An arginine on a strand of the target, a restriction endonuclease PLD domain-containing protein from Lactobacillaceae, meets both chains of the starting antibody Fv, salt-bridging the heavy chain and hydrogen-bonding to the light chain's backbone.

Target: MFSLILQSAKENDILFHIPIKAPKYANRFSTDRKDFTSSNINVCYGNGRKGKNGKVTPRNWFETQITVSVDITREPNYPKDKPFFLVTDDGYMFEAHTTAQNNKQLTAYGNDRIFGRWIKGRLVASGLLKPFDNKDGDPDRLGMVTEEMLKQSHMTTLELHKTNEKRLGKVFKRNEKNRLDKKQWTEEPLDVWTIHFCD

Starting Fv: VH: EVQLVESGGGLVQPGGSLRLSCAASGFTFDDYRIHWVRQAPGKGLEWVAYIRAGSGTTYYADSVKGRFTISADTSKNTAYLQMNSLRAEDTAVYYCARPPDDEGGFSAYDDVFAYWGQGTLVTVSS VL: DIQMTQSPSSLSASVGDRVTITCRASQSVDLLLAWYQQKPGKAPKLLIYSAIRLQSGVPSRFSGSRSGTDFTLTISSLQPEDFATYYCQQYFSEPLTFGQGTKVEIK

Predicted structure:
Amino acid sequence: MFSLILQSAKENDILFHIPIKAPKYANRFSTDRKDFTSSNINVCYGNGRKGKNGKVTPRNWFETQITVSVDITREPNYPKDKPFFLVTDDGYMFEAHTTAQNNKQLTAYGNDRIFGRWIKGRLVASGLLKPFDNKDGDPDRLGMVTEEMLKQSHMTTLELHKTNEKRLGKVFKRNEKNRLDKKQWTEEPLDVWTIHFCD
Amino acid sequence: EVQLVESGGGLVQPGGSLRLSCAASGFTFDDYRIHWVRQAPGKGLEWVAYIRAGSGTTYYADSVKGRFTISADTSKNTAYLQMNSLRAEDTAVYYCARPPDDEGGFSAYDDVFAYWGQGTLVTVSS
Amino acid sequence: DIQMTQSPSSLSASVGDRVTITCRASQSVDLLLAWYQQKPGKAPKLLIYSAIRLQSGVPSRFSGSRSGTDFTLTISSLQPEDFATYYCQQYFSEPLTFGQGTKVEIK
Repeated sequence: MFSLILQSAKENDILFHIPIKAPKYANRFSTDRKDFTSSNINVCYGNGRKGKNGKVTPRNWFETQITVSVDITREPNYPKDKPFFLVTDDGYMFEAHTTAQNNKQLTAYGNDRIFGRWIKGRLVASGLLKPFDNKDGDPDRLGMVTEEMLKQSHMTTLELHKTNEKRLGKVFKRNEKNRLDKKQWTEEPLDVWTIHFCD
Repeated sequence: EVQLVESGGGLVQPGGSLRLSCAASGFTFDDYRIHWVRQAPGKGLEWVAYIRAGSGTTYYADSVKGRFTISADTSKNTAYLQMNSLRAEDTAVYYCARPPDDEGGFSAYDDVFAYWGQGTLVTVSS
Repeated sequence: DIQMTQSPSSLSASVGDRVTITCRASQSVDLLLAWYQQKPGKAPKLLIYSAIRLQSGVPSRFSGSRSGTDFTLTISSLQPEDFATYYCQQYFSEPLTFGQGTKVEIK
């Protein structure tokens, strides 16, 4: 039984490896977009959000959008259109979706902080990363995720594996501005994927 | 304070019907699945059914499909289990149960039971 | 349906003993497994969820682990209040299923 279960999992491999892009420590103040100091896992160091009164508020430190290469997102089995569940290697489960042009942003569905709580929470627990509320409290950028941290923790790549299971999950309706309306939802069968870190 | 209180248990003859109630308080009723779990005397736990009132979504164990109907009245924060065509093997303590509180957006624990009522006994006997 | 097989069905132990209870799933449930404690005449109490995570308010002497489809509940030093029946439960897919239970008794 145990060997048959392992063999079946290997044979049903719809599987993606997604590198996590982060700067070298030496480049943590770089303004070059290729260094990912204000995007991807570090999007919280990017531009804040303008409120109704014109005030710009900084993004929450846990906010995370995993940037995925179009070489991956164009694959026919890459998840798109509907949300899906991610089951983590440490027993968490949350809904995710792919967004933006060419589905290049992998993010949590309905709460853009969940991915960051998982990834950054693990780095904090290992002693590699200092937590912050937002960039305003972090002038030295000690809360920025770096390539060195990911390498040391063996967290350089996300492995997504599609299971054969479905679970009922929330699907939010869109309002007239095509934004998710978190007050109006249905429950629909959603695909279940596992996700874990690897090198 | 989360509370779940079952009622409506009793003695019923085979082929009879009974309606159980699960009165809920201390949380947003529509957001959580409410489960029924039963336990025959001296036996283990058996999951029966769930409902999420906000969506109307229901699911039933095979042993009760076609005989039991789960429903909810959101104005009363109450879930119901209508049990028809009762059999001796339906004799059990019936618990209602609710998932854990949301852990900051980790919403996948809809089917783990952190809160339980006290149970109500259903006896199906001639 | 996913079947959960618990062992042993019962055990006798003394206060201070290390107690291990196992649960095997008939197929993969990933980490989506919970452990419950039930005392006579009472509703079950959640101890462990996600196979390894301790529910709030549960003493640290309780722990869970997983190896493939085999799951283990461990009580590192049994206390008088730990004499109870323990159940595992998978929540990977419907229908939700429990193990048959393990009764822990005073030796």

That arginine is R167. Target residues have no prefix, while H: and L: mark the binder's heavy and light chains, each numbered sequentially. Every structure, gain, loss and tie here is computed rather than measured. Each variant is built on the best design so far, the parent sequence.

Q: H:Y50 grazes L168, and L:D30 grazes V87, T88 and T194. Is predicted binding worse after H:Y50->M/L:D30->F?

A: No, it is far better, and this becomes the parent sequence. H:M50 still only grazes L168, while L:F30 packs against T163 and T194. An uncharged side chain probably suits that strand surface, though either replacement could be responsible.

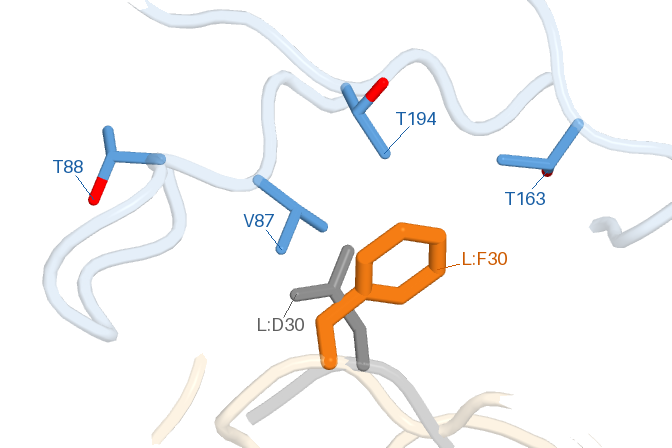
L:D30->F near V87, T163 and T194, with the old side chain gray, the new orange and target residues blue. The close-ups each come from a single predicted structure, whose polar contacts are dashed; the text counts only contacts that most of the models share.

Q: H:G105 skims F94, I114 and R117, and L:L32 rests on V87. Is H:G105->Y/L:L32->A predicted to bind less or more avidly than the parent sequence?

A: Less avidly. H:Y105 covers I114 and R117, but L:A32 hardly reaches M93, and the shifted pose loses the H:R52 salt bridge to E187. The losses may outweigh the added packing.

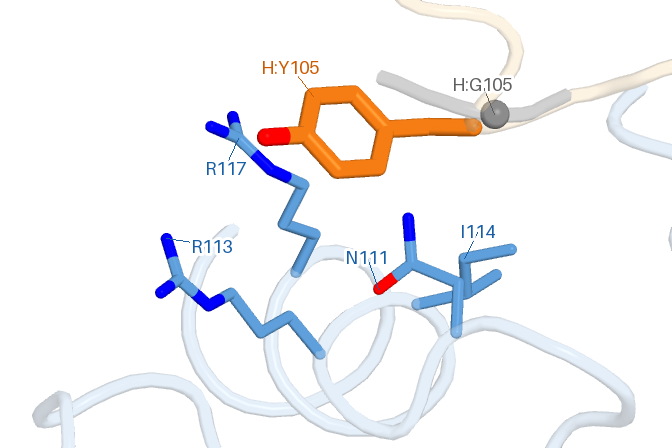
H:G105->Y near I114 and R117.

Q: H:R33, near R167, salt-bridges E187 and hydrogen-bonds to L168's backbone, while L:Q27 bonds to E165. Were the binder to carry H:R33->Y/L:Q27->F, how would it fare?

A: Likely far worse. No reliable pose emerges, so blaming the removal of polar partners for these glutamates remains an inference.

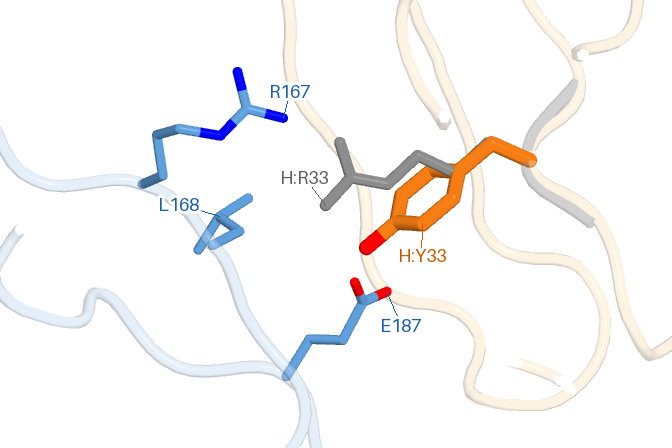
H:R33->Y laid onto the earlier pose, near R167, L168 and E187.

Q: H:T57 hydrogen-bonds to E187, and H:S107 pairs backbones with M93. Does H:T57->K/H:S107->M make a worse binder?

A: No, predicted binding is about the same, and the parent sequence stays. H:K57 lies against E187 and H:M107 against Y92, so packing may offset the lost hydrogen bonds.

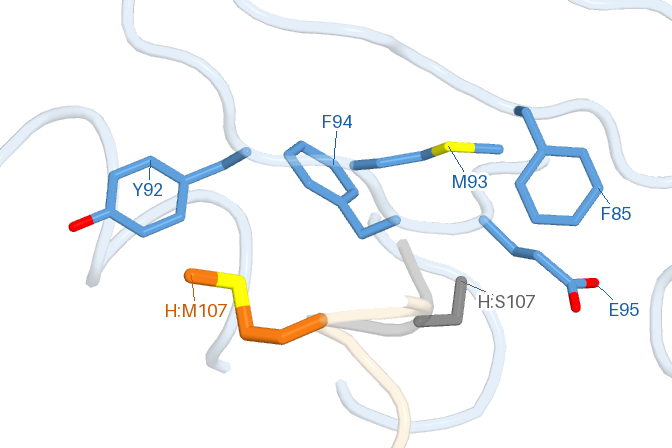
H:S107->M near Y92, M93 and F94.

Q: H:S107 has that backbone bond to M93, while H:V112 has no steady contact. Should H:S107->Y/H:V112->Y bind less or more avidly?

A: Far more avidly, by prediction, and both replacements carry forward. H:Y107 packs against Y92, and H:Y112 finds no steady partner. The pose shifts, letting H:E103 salt-bridge R117 and the H:G104 backbone bond to N111. Since methionine also reached Y92, the reseating of CDR-H3 may matter more than that contact.

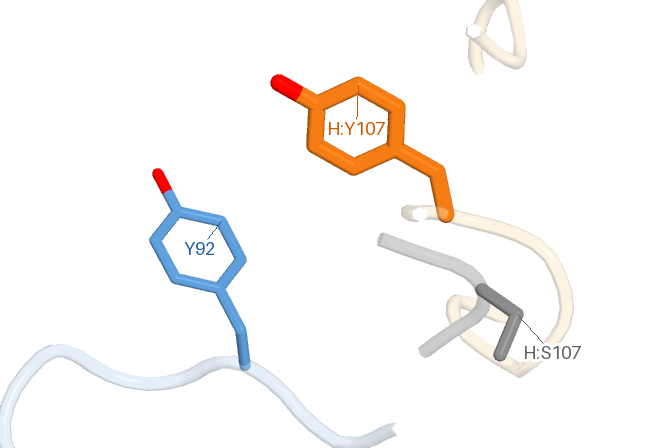
H:S107->Y near Y92, with the old binder laid onto the new pose.

Q: H:Y59 touches and hydrogen-bonds to E187, and L:L32 now rests on M93. How would a binder carrying H:Y59->L/L:L32->N fare?

A: Likely worse than the parent sequence. H:L59 loses steady contact, and L:N32 only brushes G91 and M93. Leucine cannot replace the hydroxyl's bond, and a polar amide probably suits methionine poorly.

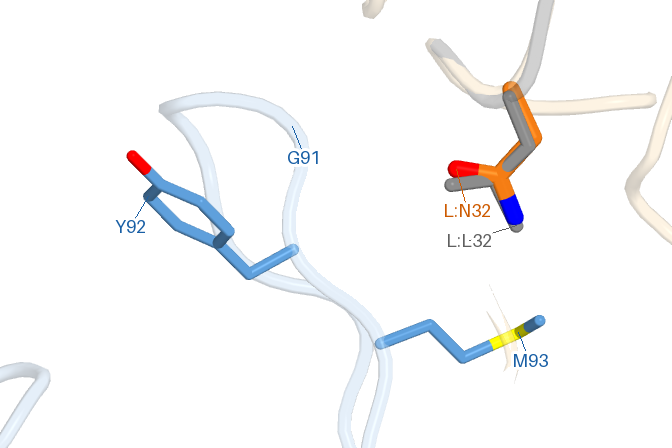
L:L32->N near G91, Y92 and M93.

Q: H:Y109 nestles among F85, M93, E95 and R167, hydrogen-bonding to E95 and K170's backbone. L:S50 bonds to G91's backbone. Is binding weaker after H:Y109->F/L:S50->A?

A: Yes, it is predicted to be far weaker. The pose shifts and H:F109 disengages, while L:A50 keeps only its packing against G91. Each replacement deletes a hydroxyl, suggesting that one or both anchor the interface.

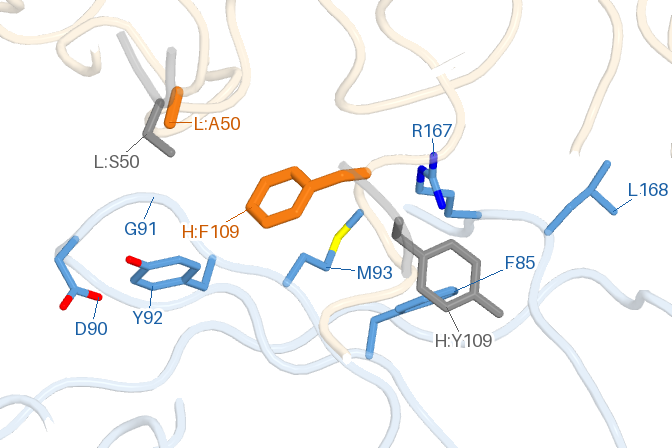
H:Y109->F/L:S50->A near F85, G91, M93 and R167.

Q: L:F30 spans V87, T163, E165, V192 and T194, and L:E94 salt-bridges R167. Does L:F30->V/L:E94->Q bind less or more avidly?

A: About equally in the prediction, so it is not kept. L:V30 retains V87, and L:Q94 bonds to L168's backbone. New contacts, including an H:T57 bond to E187, may compensate for the lost ring and charge.

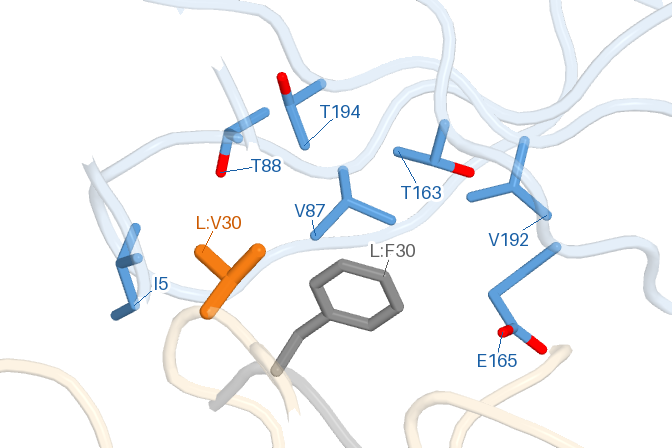
L:F30->V near V87, V192 and T194.

Q: H:E103 salt-bridges R117, and H:F106 sits among Y92, F94, I114, R117 and W118. Were the binder to carry H:E103->Y/H:F106->M, how would it compare?

A: Likely worse. H:Y103 merely skims R117, and H:M106 loses F94 and W118. Both the missing charge pair and the reduced aromatic packing could contribute.

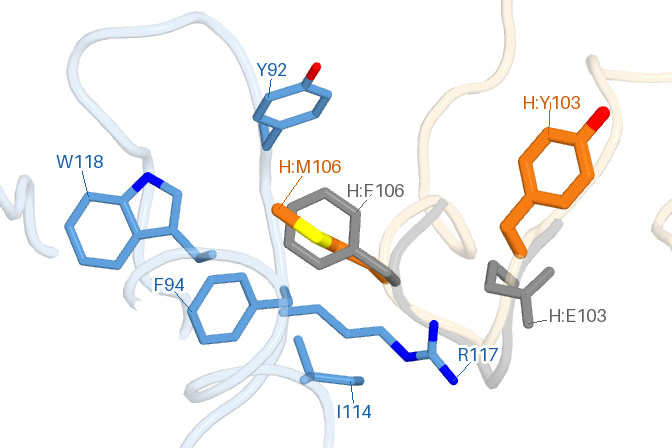
H:E103->Y/H:F106->M near F94, I114, R117 and W118.

Q: L:F30 covers the patch around V87, while L:Y91 grazes G91 and R167. Is the binder worse after L:F30->Y/L:Y91->H?

A: No, computed binding is similar, and the parent sequence stands. L:Y30 keeps V87 and T194, and L:H91 bonds to R167 through its backbone, which presumably demands no particular ring.

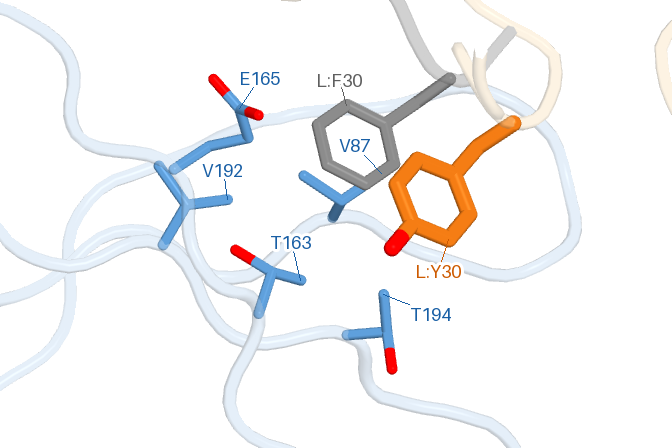
L:F30->Y near V87, E165 and T194.

Q: H:Y109 hydrogen-bonds to E95 and K170, and L:S50 to G91. Would you expect H:Y109->M/L:S50->A to bind less or more avidly?

A: Far less avidly, as modelled. H:M109 retains just F85, and L:A50 touches G91 without bonding. Hydrophobic bulk again seems insufficient, but both variants at H:Y109 include L:S50->A, so the causes remain entangled.

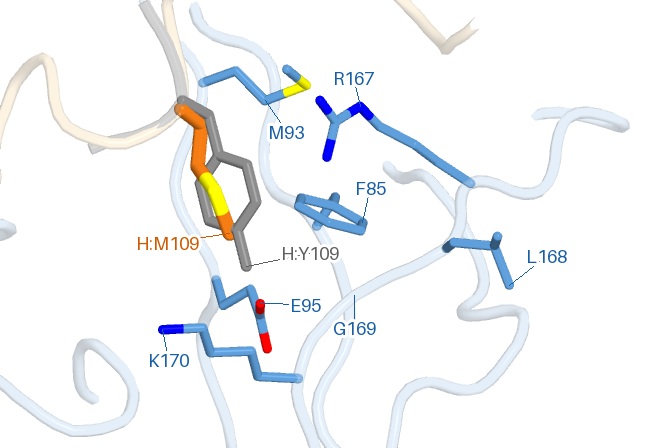
H:Y109->M near F85, M93, E95 and K170.

Q: L:Q27 bonds to E165, and L:F92 lies against M93, E165, R167 and V192. With L:Q27->W/L:F92->L, how would the binder fare?

A: Likely on par with the parent sequence, which stays. L:W27 both bonds to and packs against E165, while L:L92 keeps E165 and a backbone bond to R167. Those contacts apparently suffice.

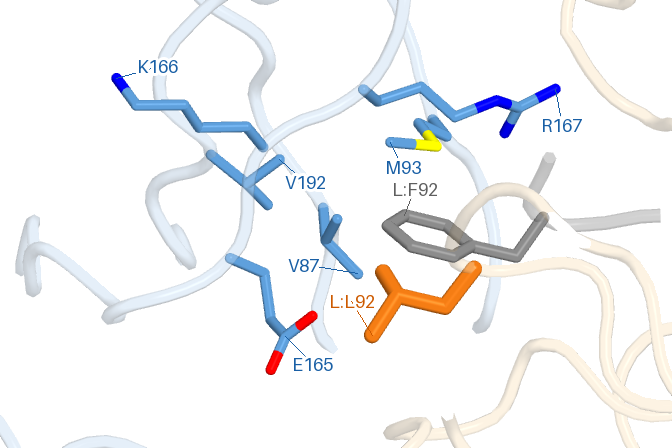
L:F92->L near M93, E165, R167 and V192.

Q: H:F106 occupies the hydrophobic patch around Y92 and I114, and L:F30 the surface around V87. Does H:F106->D/L:F30->Y worsen predicted binding?

A: Yes, greatly. H:D106 holds no steady contact, while L:Y30 rests on T163 and T194. That tyrosine was tolerated earlier, so the likelier culprit is a small charged residue replacing the ring at H:F106.

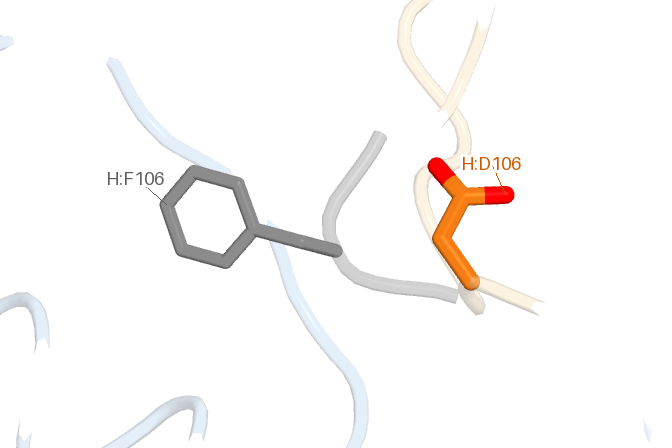
H:F106->D, with the old binder laid onto the new pose.

Q: The H:G104 backbone bonds to N111, and L:F92 contacts M93, E165, R167 and V192. Is H:G104->M/L:F92->E predicted to bind less or more avidly?

A: Far less avidly, with no trustworthy pose to explain why. The loop may need glycine's flexibility, or the new glutamate may repel E165.

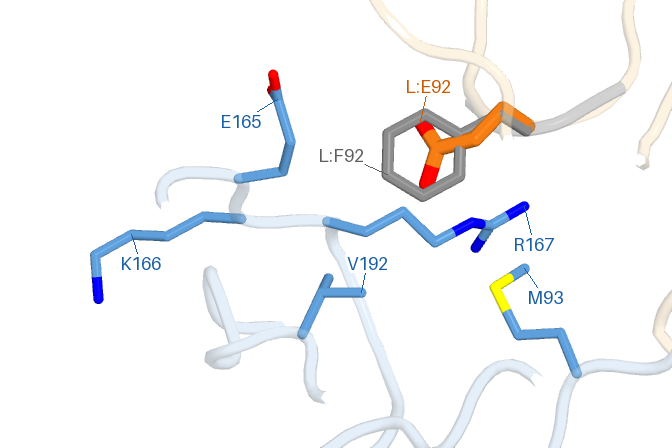
L:F92->E laid onto the earlier pose, near M93, E165 and R167.

Q: H:S55 leans on W185, and L:F30 on V87, T163, E165, V192 and T194. Were the binder to carry H:S55->G/L:F30->M, how would it fare?

A: Likely better, and this becomes the parent sequence. H:G55 only brushes W185, L:M30 packs against V87, D89 and T194, and H:T57 gains L168 packing and a backbone bond to E187. Glycine may let CDR-H2 settle, although neither replacement is tested alone.

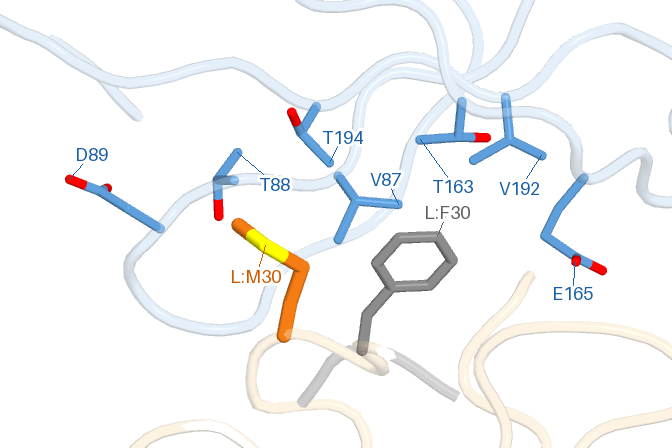
L:F30->M near V87, D89 and T194.

Q: H:M50 grazes L168, while L:E94 salt-bridges R167 and bonds to L168's backbone. Is the binder worse after H:M50->Y/L:E94->S?

A: Yes, predicted binding is far worse. H:Y50 still grazes L168, L:S94 scarcely reaches K166 and R167, and H:T57 loses its backbone bonds with E187. Serine may be too short where glutamine sufficed, or the restored tyrosine may unsettle CDR-H2.

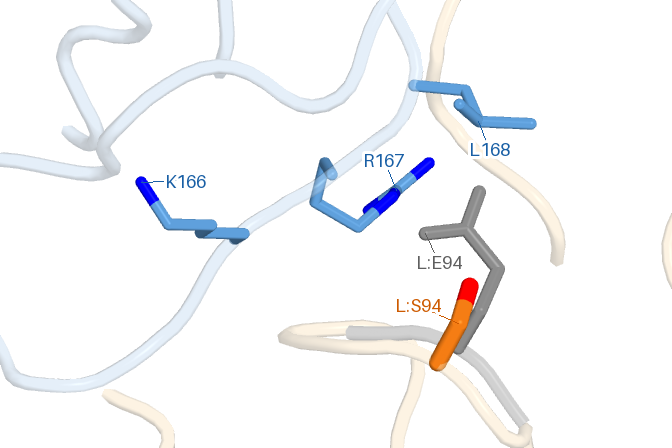
L:E94->S near K166, R167 and L168.

The best design carries H:Y50->M/H:S55->G/H:S107->Y/H:V112->Y/L:D30->M and is predicted to bind far better than the start, with a confidently modelled interface.

Final Fv: VH: EVQLVESGGGLVQPGGSLRLSCAASGFTFDDYRIHWVRQAPGKGLEWVAMIRAGGGTTYYADSVKGRFTISADTSKNTAYLQMNSLRAEDTAVYYCARPPDDEGGFYAYDDYFAYWGQGTLVTVSS VL: DIQMTQSPSSLSASVGDRVTITCRASQSVMLLLAWYQQKPGKAPKLLIYSAIRLQSGVPSRFSGSRSGTDFTLTISSLQPEDFATYYCQQYFSEPLTFGQGTKVEIK

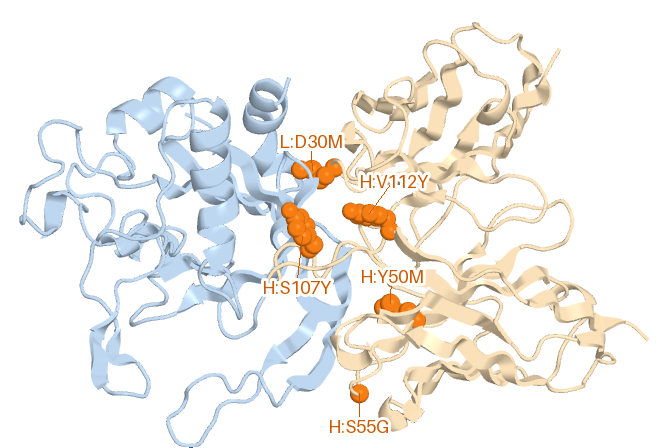
The final complex, with the target pale blue, the binder pale orange and side chains changed from the start as orange spheres.

The predictions favor an aromatic CDR-H3: H:F106 against Y92, I114 and R117, H:Y107 on Y92 (adopted alongside H:Y112), and H:Y109 packing against F85 and M93 while hydrogen-bonding to E95 and K170. Around these they favor complementary charges, with H:R33 and H:R52 at E187, H:E103 at R117, and H:D111 and L:E94 at R167, though glutamine is tolerated at L:94.

The surface around V87 and M93 appears to suit hydrophobic side chains at L:30, L:32 and L:92, with L:S50 bonding to G91 nearby. Because replacements came in pairs, the cautions are inferences: avoid acids at H:106 and L:92, small or polar residues at L:32, losing H:R33, and stripping the hydroxyls from H:Y109 and L:S50 together.